The target was a DUF1508 domain-containing protein from Gammaproteobacteria.

Target sequence: MAARYVLSRSGSQFHFVLKAGNNEIILQGERYTTKQNALSGIASVRANSLYEDRYLLKNAVNGQPMFNLMAANGLVIGTSETYTSAGARENAIRSVMTNGPEAPIDDQS

Starting nanobody, numbered sequentially along the chain: QVQLQESGGGLVQAGGSLRLSCTTSGRTSDVVVFSWFRQAPGEEREFVGAIYKITGRTDYADSVKGRFTISRDNAKNTFYLQMNSLKTEDTAVYYCAAGSGGRARRPLLYDYWGQGTQVTVSS

This is the structural model for those sequences.
């Protein structure tokens, strides 16, 4: 399998995820009211995912590690799932850094 | 919790060199960036440089670029600031810091700080 952004509809809104080559979701985009805004969100993830300083490490309410990907202006442009360890989070960040800049779009909307 | 401790500060003549060390202890799993900041009396803390944990990439303030180098020794849990071609305007308290990401140049985004070490550059 190849890594890709999967763009889809969620009700009246648009949403994307980034999938790694093992088909695991490694980043979820925001919800967008237009397809053009979702495509802009993907472009922002591509531009920012290369830079390690755009990742903000956090813990979910249940204490499990997770992260956000941030744009240069500090806005959240992607959110991870939660992980069972900090090591799993680090591996996911490495995967987003590797796949985010160049992954093609699979437009399922 | 990460604890940070600076060492290596002191008095040095302009044009000289000095190496600062920052020893880390505790759990660094929530750290993505290690940085040096400095503060002269009456001024805000100023970013000096950073090294990123995953990639090893470095970033430097324009005022020190080409003169200062950050490196890391994972086996010793230590990162360093090598300061060459020192100028009197480099006189400050130097702090090491560790943060969970976001904006490496912003001191407010760092969760852990050392106590500081004085560097004085005399003419």
């Amino acid at each position: 399998m190849a890594a890709r952004y999967v763009l889809s509809r969620s009700g009246s809104q648009f949403h994307f995820v980034l999938k790694a080559g093992n088909n695991e979701i490694i980043l979820q985009g925001e919800r967008y009211t237009t397809k053009q805004n979702a495509l802009s969100g993907i472009a922002s993830v591509r531009a920012n995912s290369l830079y390690e300083d755009r990742y903000l490490l956090k813990n979910a309410v249940n204490g499990q590690p997770m992260f956000n990907l941030m744009a240069a202006n500090g806005l959240v442009i992607g959110t991870s799932e939660t992980y069972t360890s900090a090591g799993a989070r680090e591996n996911a960040i490495r995967s987003v850094m590797t796949n985010g800049p160049e992954a093609p779009i699979d437009d399922q909307s | 919790q990460v604890q940070l401790q600076e060492s290596g500060g002191g008095l040095v003549q302009a044009g000289g060199s000095l190496r600062l060390s920052c020893t880390t202890s505790g759990r660094t799993s929530d750290v993505v960036v290690f940085s040096w900041f400095r503060q002269a009396p009456g001024e805000e803390r100023e970013f000096v440089g950073a090294i990123y944990k995953i990639t090893g990439r470095t970033d430097y303030a324009d005022s020190v670029k080409g003169r200062f180098t950050i490196s890391r020794d994972n086996a010793k849990n230590t990162f360093y600031l090598q300061m060459n071609s020192l100028k009197t305007e480099d006189t400050a308290v130097y702090y090491c810091a560790a943060g969970s990401g976001g904006r490496a140049r912003r001191p407010l985004l760092y969760d852990y700080w050392g106590q500081g070490t004085q560097v004085t550059v005399s003419s």

Every structure and outcome described here reflects a computational prediction of the interface, not a laboratory measurement.

With the swap of glycine 102 to arginine in CDR3, the binder's predicted association with the target deteriorated. Gly102 had formed backbone-to-backbone hydrogen bonds with target Asp53 and Tyr55. The variant could not be placed reliably on the target, so its contacts were unknown, but a long side chain may have disturbed this close approach of the main chains.

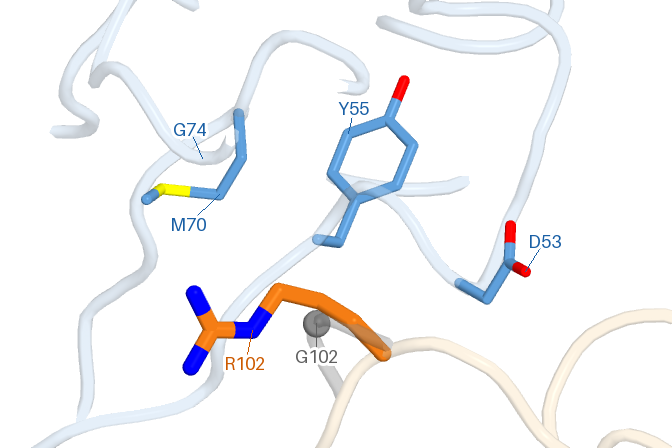
Glycine 102 to arginine, with the old residue in gray, the new one in orange, and target Asp53, Tyr55, Met70 and Gly74 in blue. Only one of the repeated predictions is pictured each time, with dashes for its possible hydrogen bonds; the description keeps to bonds found in a majority of the models.

In terms of predicted binding, the glycine 102 to glutamate variant was impaired. Again, no dependable binding mode emerged. Since side chains of opposite charge both did worse, the small size or backbone flexibility of glycine probably mattered beside target Asp53 and Tyr55.

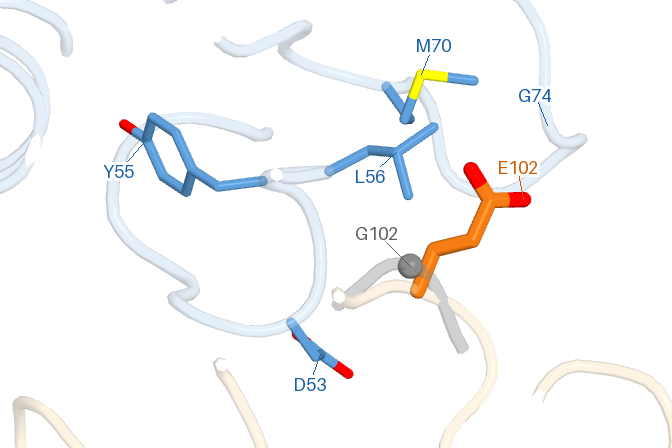
Glycine 102 to glutamate, with target Asp53, Tyr55, Leu56, Met70 and Gly74.

For tyrosine 52 to leucine in CDR2, the computed binding outlook was negative. Tyr52 had rested against Glu52 and Asp53 in a target loop, whereas the variant's placement was uncertain. A branched aliphatic group may have been a poor substitute for a flat, hydroxyl-bearing ring on this polar surface.

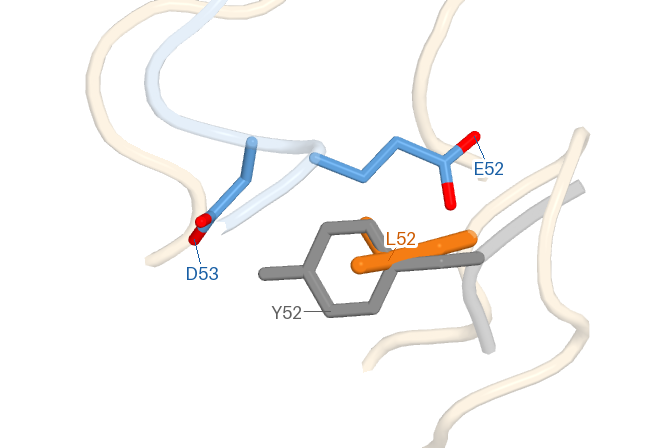
Tyrosine 52 to leucine, with target Glu52 and Asp53.

With glycine 101 to methionine in CDR3, the modelled association weakened. Gly101 had only grazed target Asp53, Tyr55 and Leu56. The variant had no well-defined position on the target, so the contacts did not explain the decline.

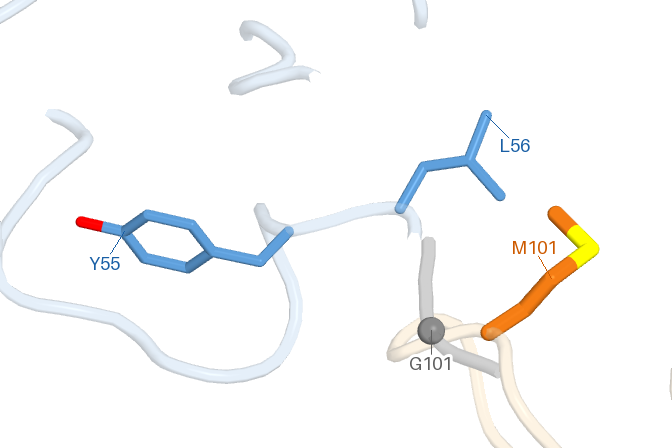
Glycine 101 to methionine, with target Tyr55 and Leu56.

Predicted binding was improved in the glycine 101 to tyrosine variant, which became the parent sequence. The ring lay against target Leu56 and Met70, both in strands, and probably covered hydrophobic surface that glycine had left exposed. The neighboring backbone pairing also shifted, with binder Arg103 replacing Gly102 as the partner of target Asp53.

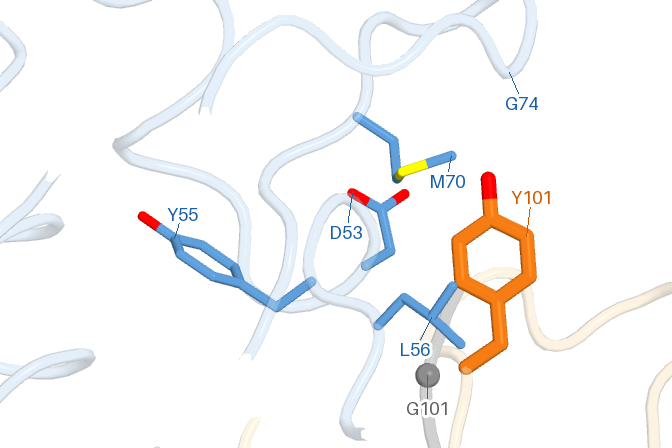
Glycine 101 to tyrosine, with target Asp53, Tyr55, Leu56, Met70 and Gly74.

For valine 32 to alanine in CDR1, the predicted binding outlook was strongly positive, and the swap was carried forward. Val32 had touched target Glu52 and Leu57, while Ala32 kept only the Leu57 contact. The smaller side chain may have relieved crowding around the charged Glu52, although the contacts alone did not account for so large a gain.

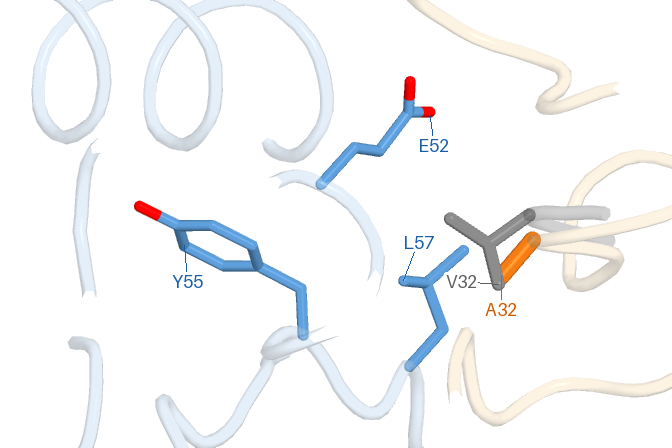
Valine 32 to alanine, with target Glu52, Tyr55 and Leu57.

With lysine 53 to arginine in CDR2, the computed association improved, and this swap joined the parent sequence. Lys53 had scarcely reached target Glu52, whereas Arg53 formed a salt bridge with Glu90 on the target helix. That pairing apparently outweighed the nearby positive charge of target Arg89, along with the loss of binder Ile54's backbone hydrogen bond to target Glu52 and of binder Tyr101's contact with target Tyr55.

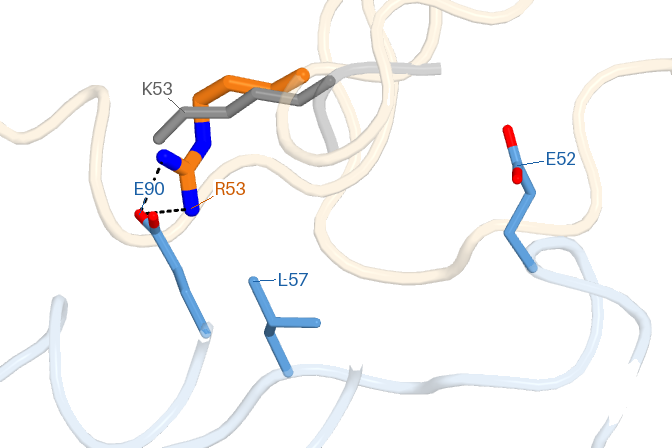
Lysine 53 to arginine, with target Glu52, Leu57 and Glu90.

In terms of modelled binding, the aspartate 30 to leucine variant was severely impaired. In the parent sequence, this CDR1 aspartate made a hydrogen bond to target Asn59 and a salt bridge with target Arg89. Leucine could make neither and instead leaned on target Leu57, Lys58 and Asn59. Binder Tyr101 gained contact with target Arg54 and Tyr55, while binder Arg103 approached the like-charged Arg54. The added packing apparently could not replace the polar interactions.

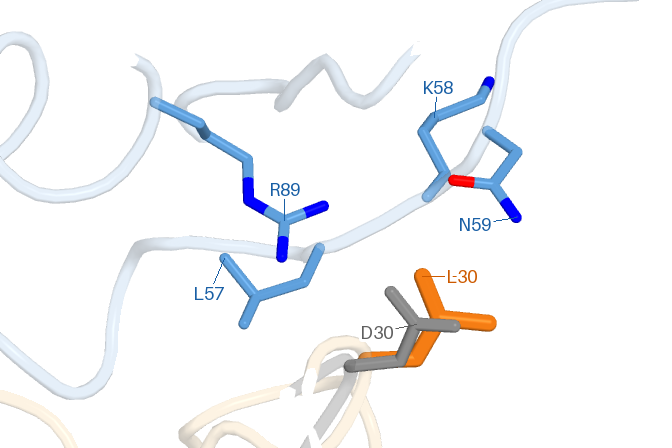
Aspartate 30 to leucine, with target Leu57, Lys58, Asn59 and Arg89.

For tyrosine 101 to valine, the expected binding outlook was strongly negative. Valine retained contact with target Leu56 but seemed too short to reach Met70. The backbone pairings of binder Gly102 with target Tyr55 and binder Arg103 with target Asp53 both disappeared. New hydrogen bonds, from the binder's Ile54 backbone to target Glu52 and from Arg103 to the backbone of target Ala72, did not compensate.

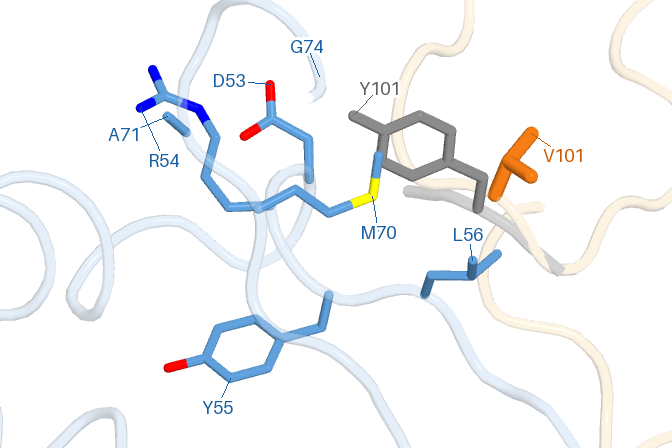
Tyrosine 101 to valine, with target Asp53, Tyr55, Leu56 and Met70.

With tyrosine 101 to tryptophan, the association was predicted to deteriorate. The indole kept the contacts with target Leu56 and Met70, reached Gly74 and formed a hydrogen bond to the Asp53 backbone. However, binder Arg103 lost its own backbone bond to Asp53, suggesting that the larger ring was accommodated at the expense of the loop's fit.

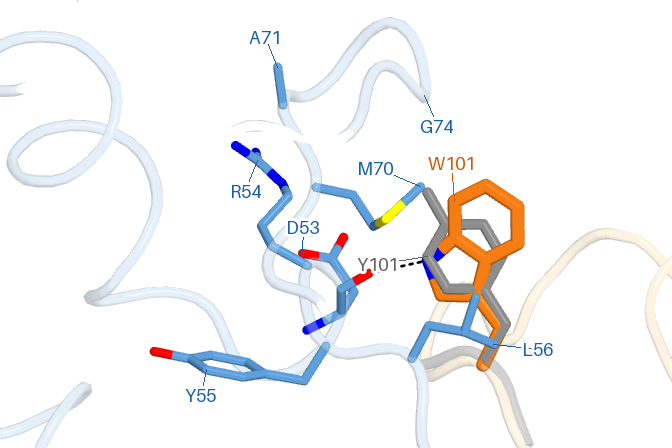
Tyrosine 101 to tryptophan, with target Asp53, Leu56, Met70 and Gly74.

Computed binding was greatly impaired in the tyrosine 101 to lysine variant. Lysine merely brushed target Leu56 and no longer engaged Met70, consistent with a flexible, charged chain being ill suited to a hydrophobic patch. Binder Arg103 exchanged its backbone pairing with target Asp53 for a hydrogen bond to target Ala72, and binder Ile54 regained its backbone bond to target Glu52.

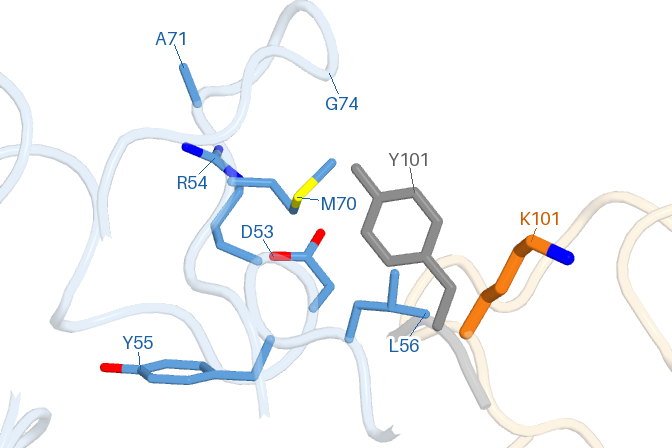
Tyrosine 101 to lysine, with target Asp53, Tyr55, Leu56 and Met70.

For isoleucine 54 to glutamate in CDR2, the modelled binding outlook was strongly negative. Ile54 had nestled against Glu90, Ile93 and Arg94 of the target helix and made a backbone hydrogen bond to Arg94. No trustworthy arrangement was obtained for the variant. A carboxylate would plausibly be costly to bury beside Ile93 and could be repelled by Glu90.

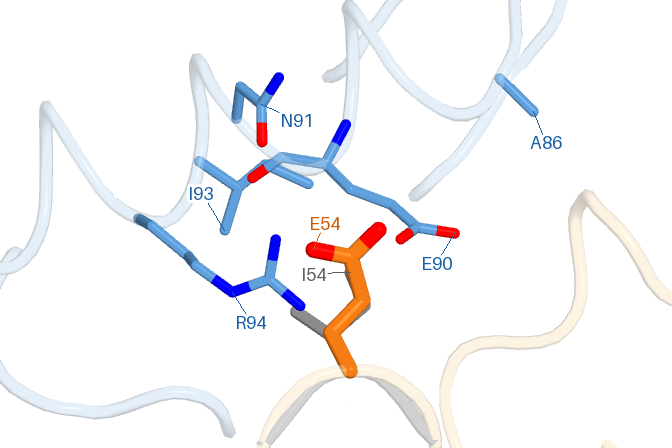
Isoleucine 54 to glutamate, superposed on the pose of the parent sequence, with target Glu90, Ile93 and Arg94.

With arginine 57 to histidine in CDR2, the predicted association seemed to hold, and the parent sequence was retained. Arg57 had lain against target Glu52 and formed a salt bridge with it. His57 preserved the contact and supplied a hydrogen bond instead, suggesting that a polar partner sufficed here without a full positive charge.

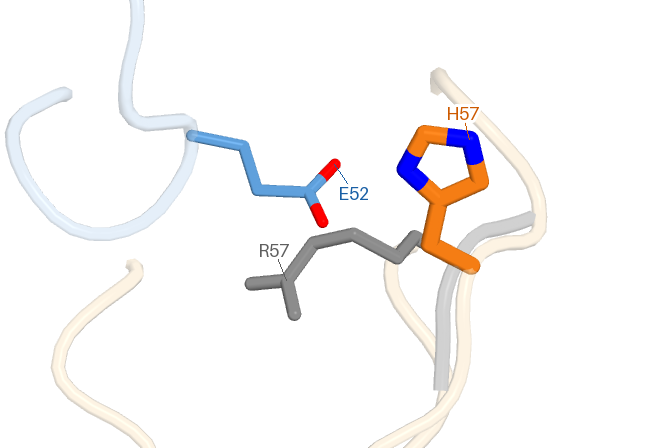
Arginine 57 to histidine, with target Glu52.

In terms of expected binding, the tyrosine 101 to histidine variant was severely impaired. The imidazole only skimmed target Tyr55 and Leu56 and lost Met70. Binder Arg103 again gave up its pairing with target Asp53 and bonded to the Ala72 backbone, while binder Arg27 gained a hydrogen bond to target Asn59. Although aromatic, histidine was probably too small and polar to cover the patch.

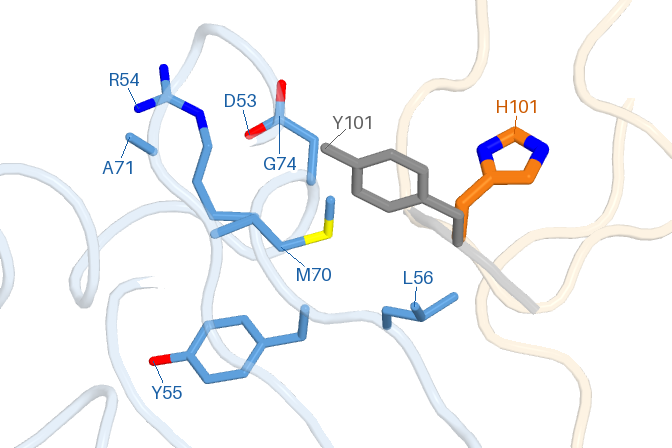
Tyrosine 101 to histidine, with target Asp53, Tyr55, Leu56 and Met70.

For isoleucine 54 to asparagine, the computed binding outlook was strongly negative. Asn54 kept contact with target Glu90 but lost Ile93 and Arg94, including the backbone hydrogen bond. Binder Tyr52 also parted from target Asp53, and binder Thr55 from target Met97. Because asparagine is uncharged, the result suggested that the hydrophobic bulk of isoleucine helped seat CDR2 on the helix.

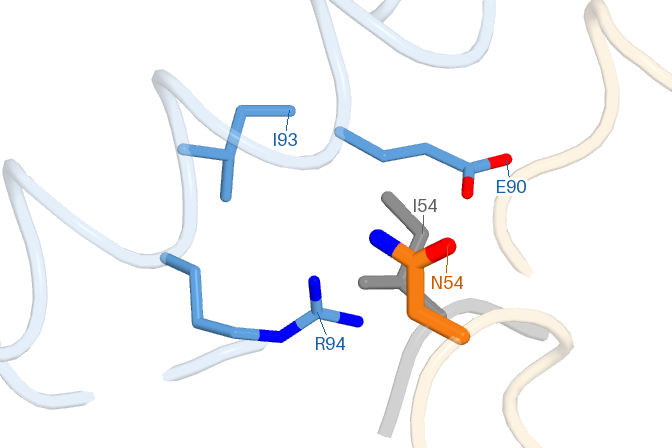
Isoleucine 54 to asparagine, with target Glu90, Ile93 and Arg94.

With aspartate 30 to arginine, the modelled association deteriorated. Arg30 lay along target Leu57 and Lys58, without the hydrogen bond to Asn59 or the salt bridge to Arg89, while binder Arg103 gained a bond to the backbone of target Ala72. As with leucine, the likely cost was the loss of the carboxylate's polar interactions. The contacts did not reveal why charge reversal was the milder swap.

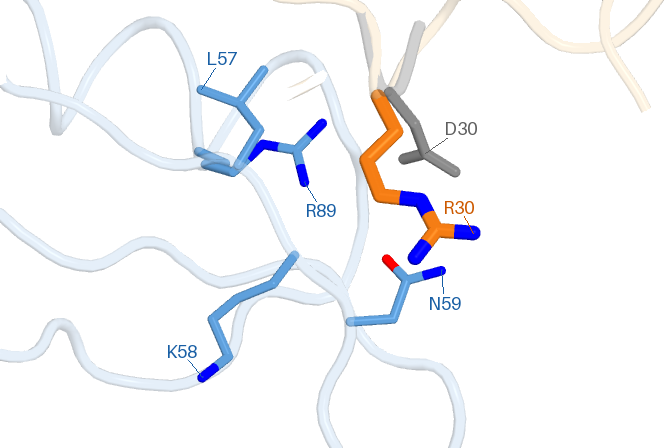
Aspartate 30 to arginine, with target Leu57, Lys58, Asn59 and Arg89.

Predicted binding was greatly impaired in the tyrosine 52 to histidine variant. Tyr52 had covered target Glu52 and Asp53, but the variant could not be positioned with any certainty. Together with the leucine result, this hinted that the size and shape of the phenol ring mattered at this loop.

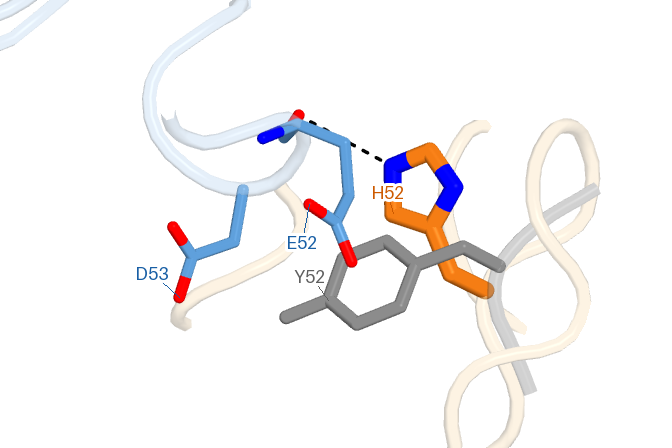
Tyrosine 52 to histidine, with target Glu52 and Asp53.

The best design overall combined valine 32 to alanine, lysine 53 to arginine and glycine 101 to tyrosine. It ranked far above the starting nanobody, and its interface was predicted with confidence.

Final sequence: QVQLQESGGGLVQAGGSLRLSCTTSGRTSDVAVFSWFRQAPGEEREFVGAIYRITGRTDYADSVKGRFTISRDNAKNTFYLQMNSLKTEDTAVYYCAAGSYGRARRPLLYDYWGQGTQVTVSS

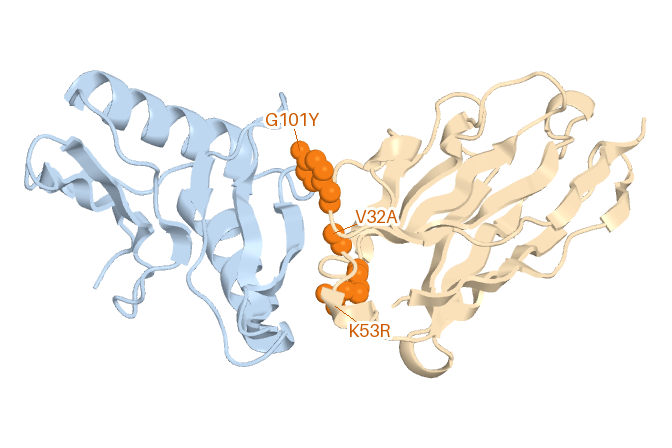
The whole final complex, with the target in pale blue, the binder in pale orange and the side chains that differ from the start as orange spheres.

Overall, the predictions favored a binder that covered two hydrophobic patches, with Tyr101 on target Leu56 and Met70 and with Ile54 on the target helix around Ile93. Alongside these, binder Ser100, Gly102 and Arg103 paired their backbones with target Leu57, Tyr55 and Asp53, respectively. Complementary charges were preferred at the helix, where binder Asp30 met target Arg89 and binder Arg53 met target Glu90. Around target Glu52, the favored binder residues were tyrosine at position 52 and a small alanine at 32, supported by a hydrogen bond from Thr55 and by either arginine or histidine at 57.

The predictions disfavored charged side chains in place of binder Gly102, polar or acidic ones at 54, removal of the carboxylate at 30, the bulkier valine at 32, and leucine or histidine at 52. At position 101, smaller or more flexible side chains fared poorly, and even tryptophan fell short of tyrosine, suggesting that added contact helped only when it preserved the neighboring backbone pairing.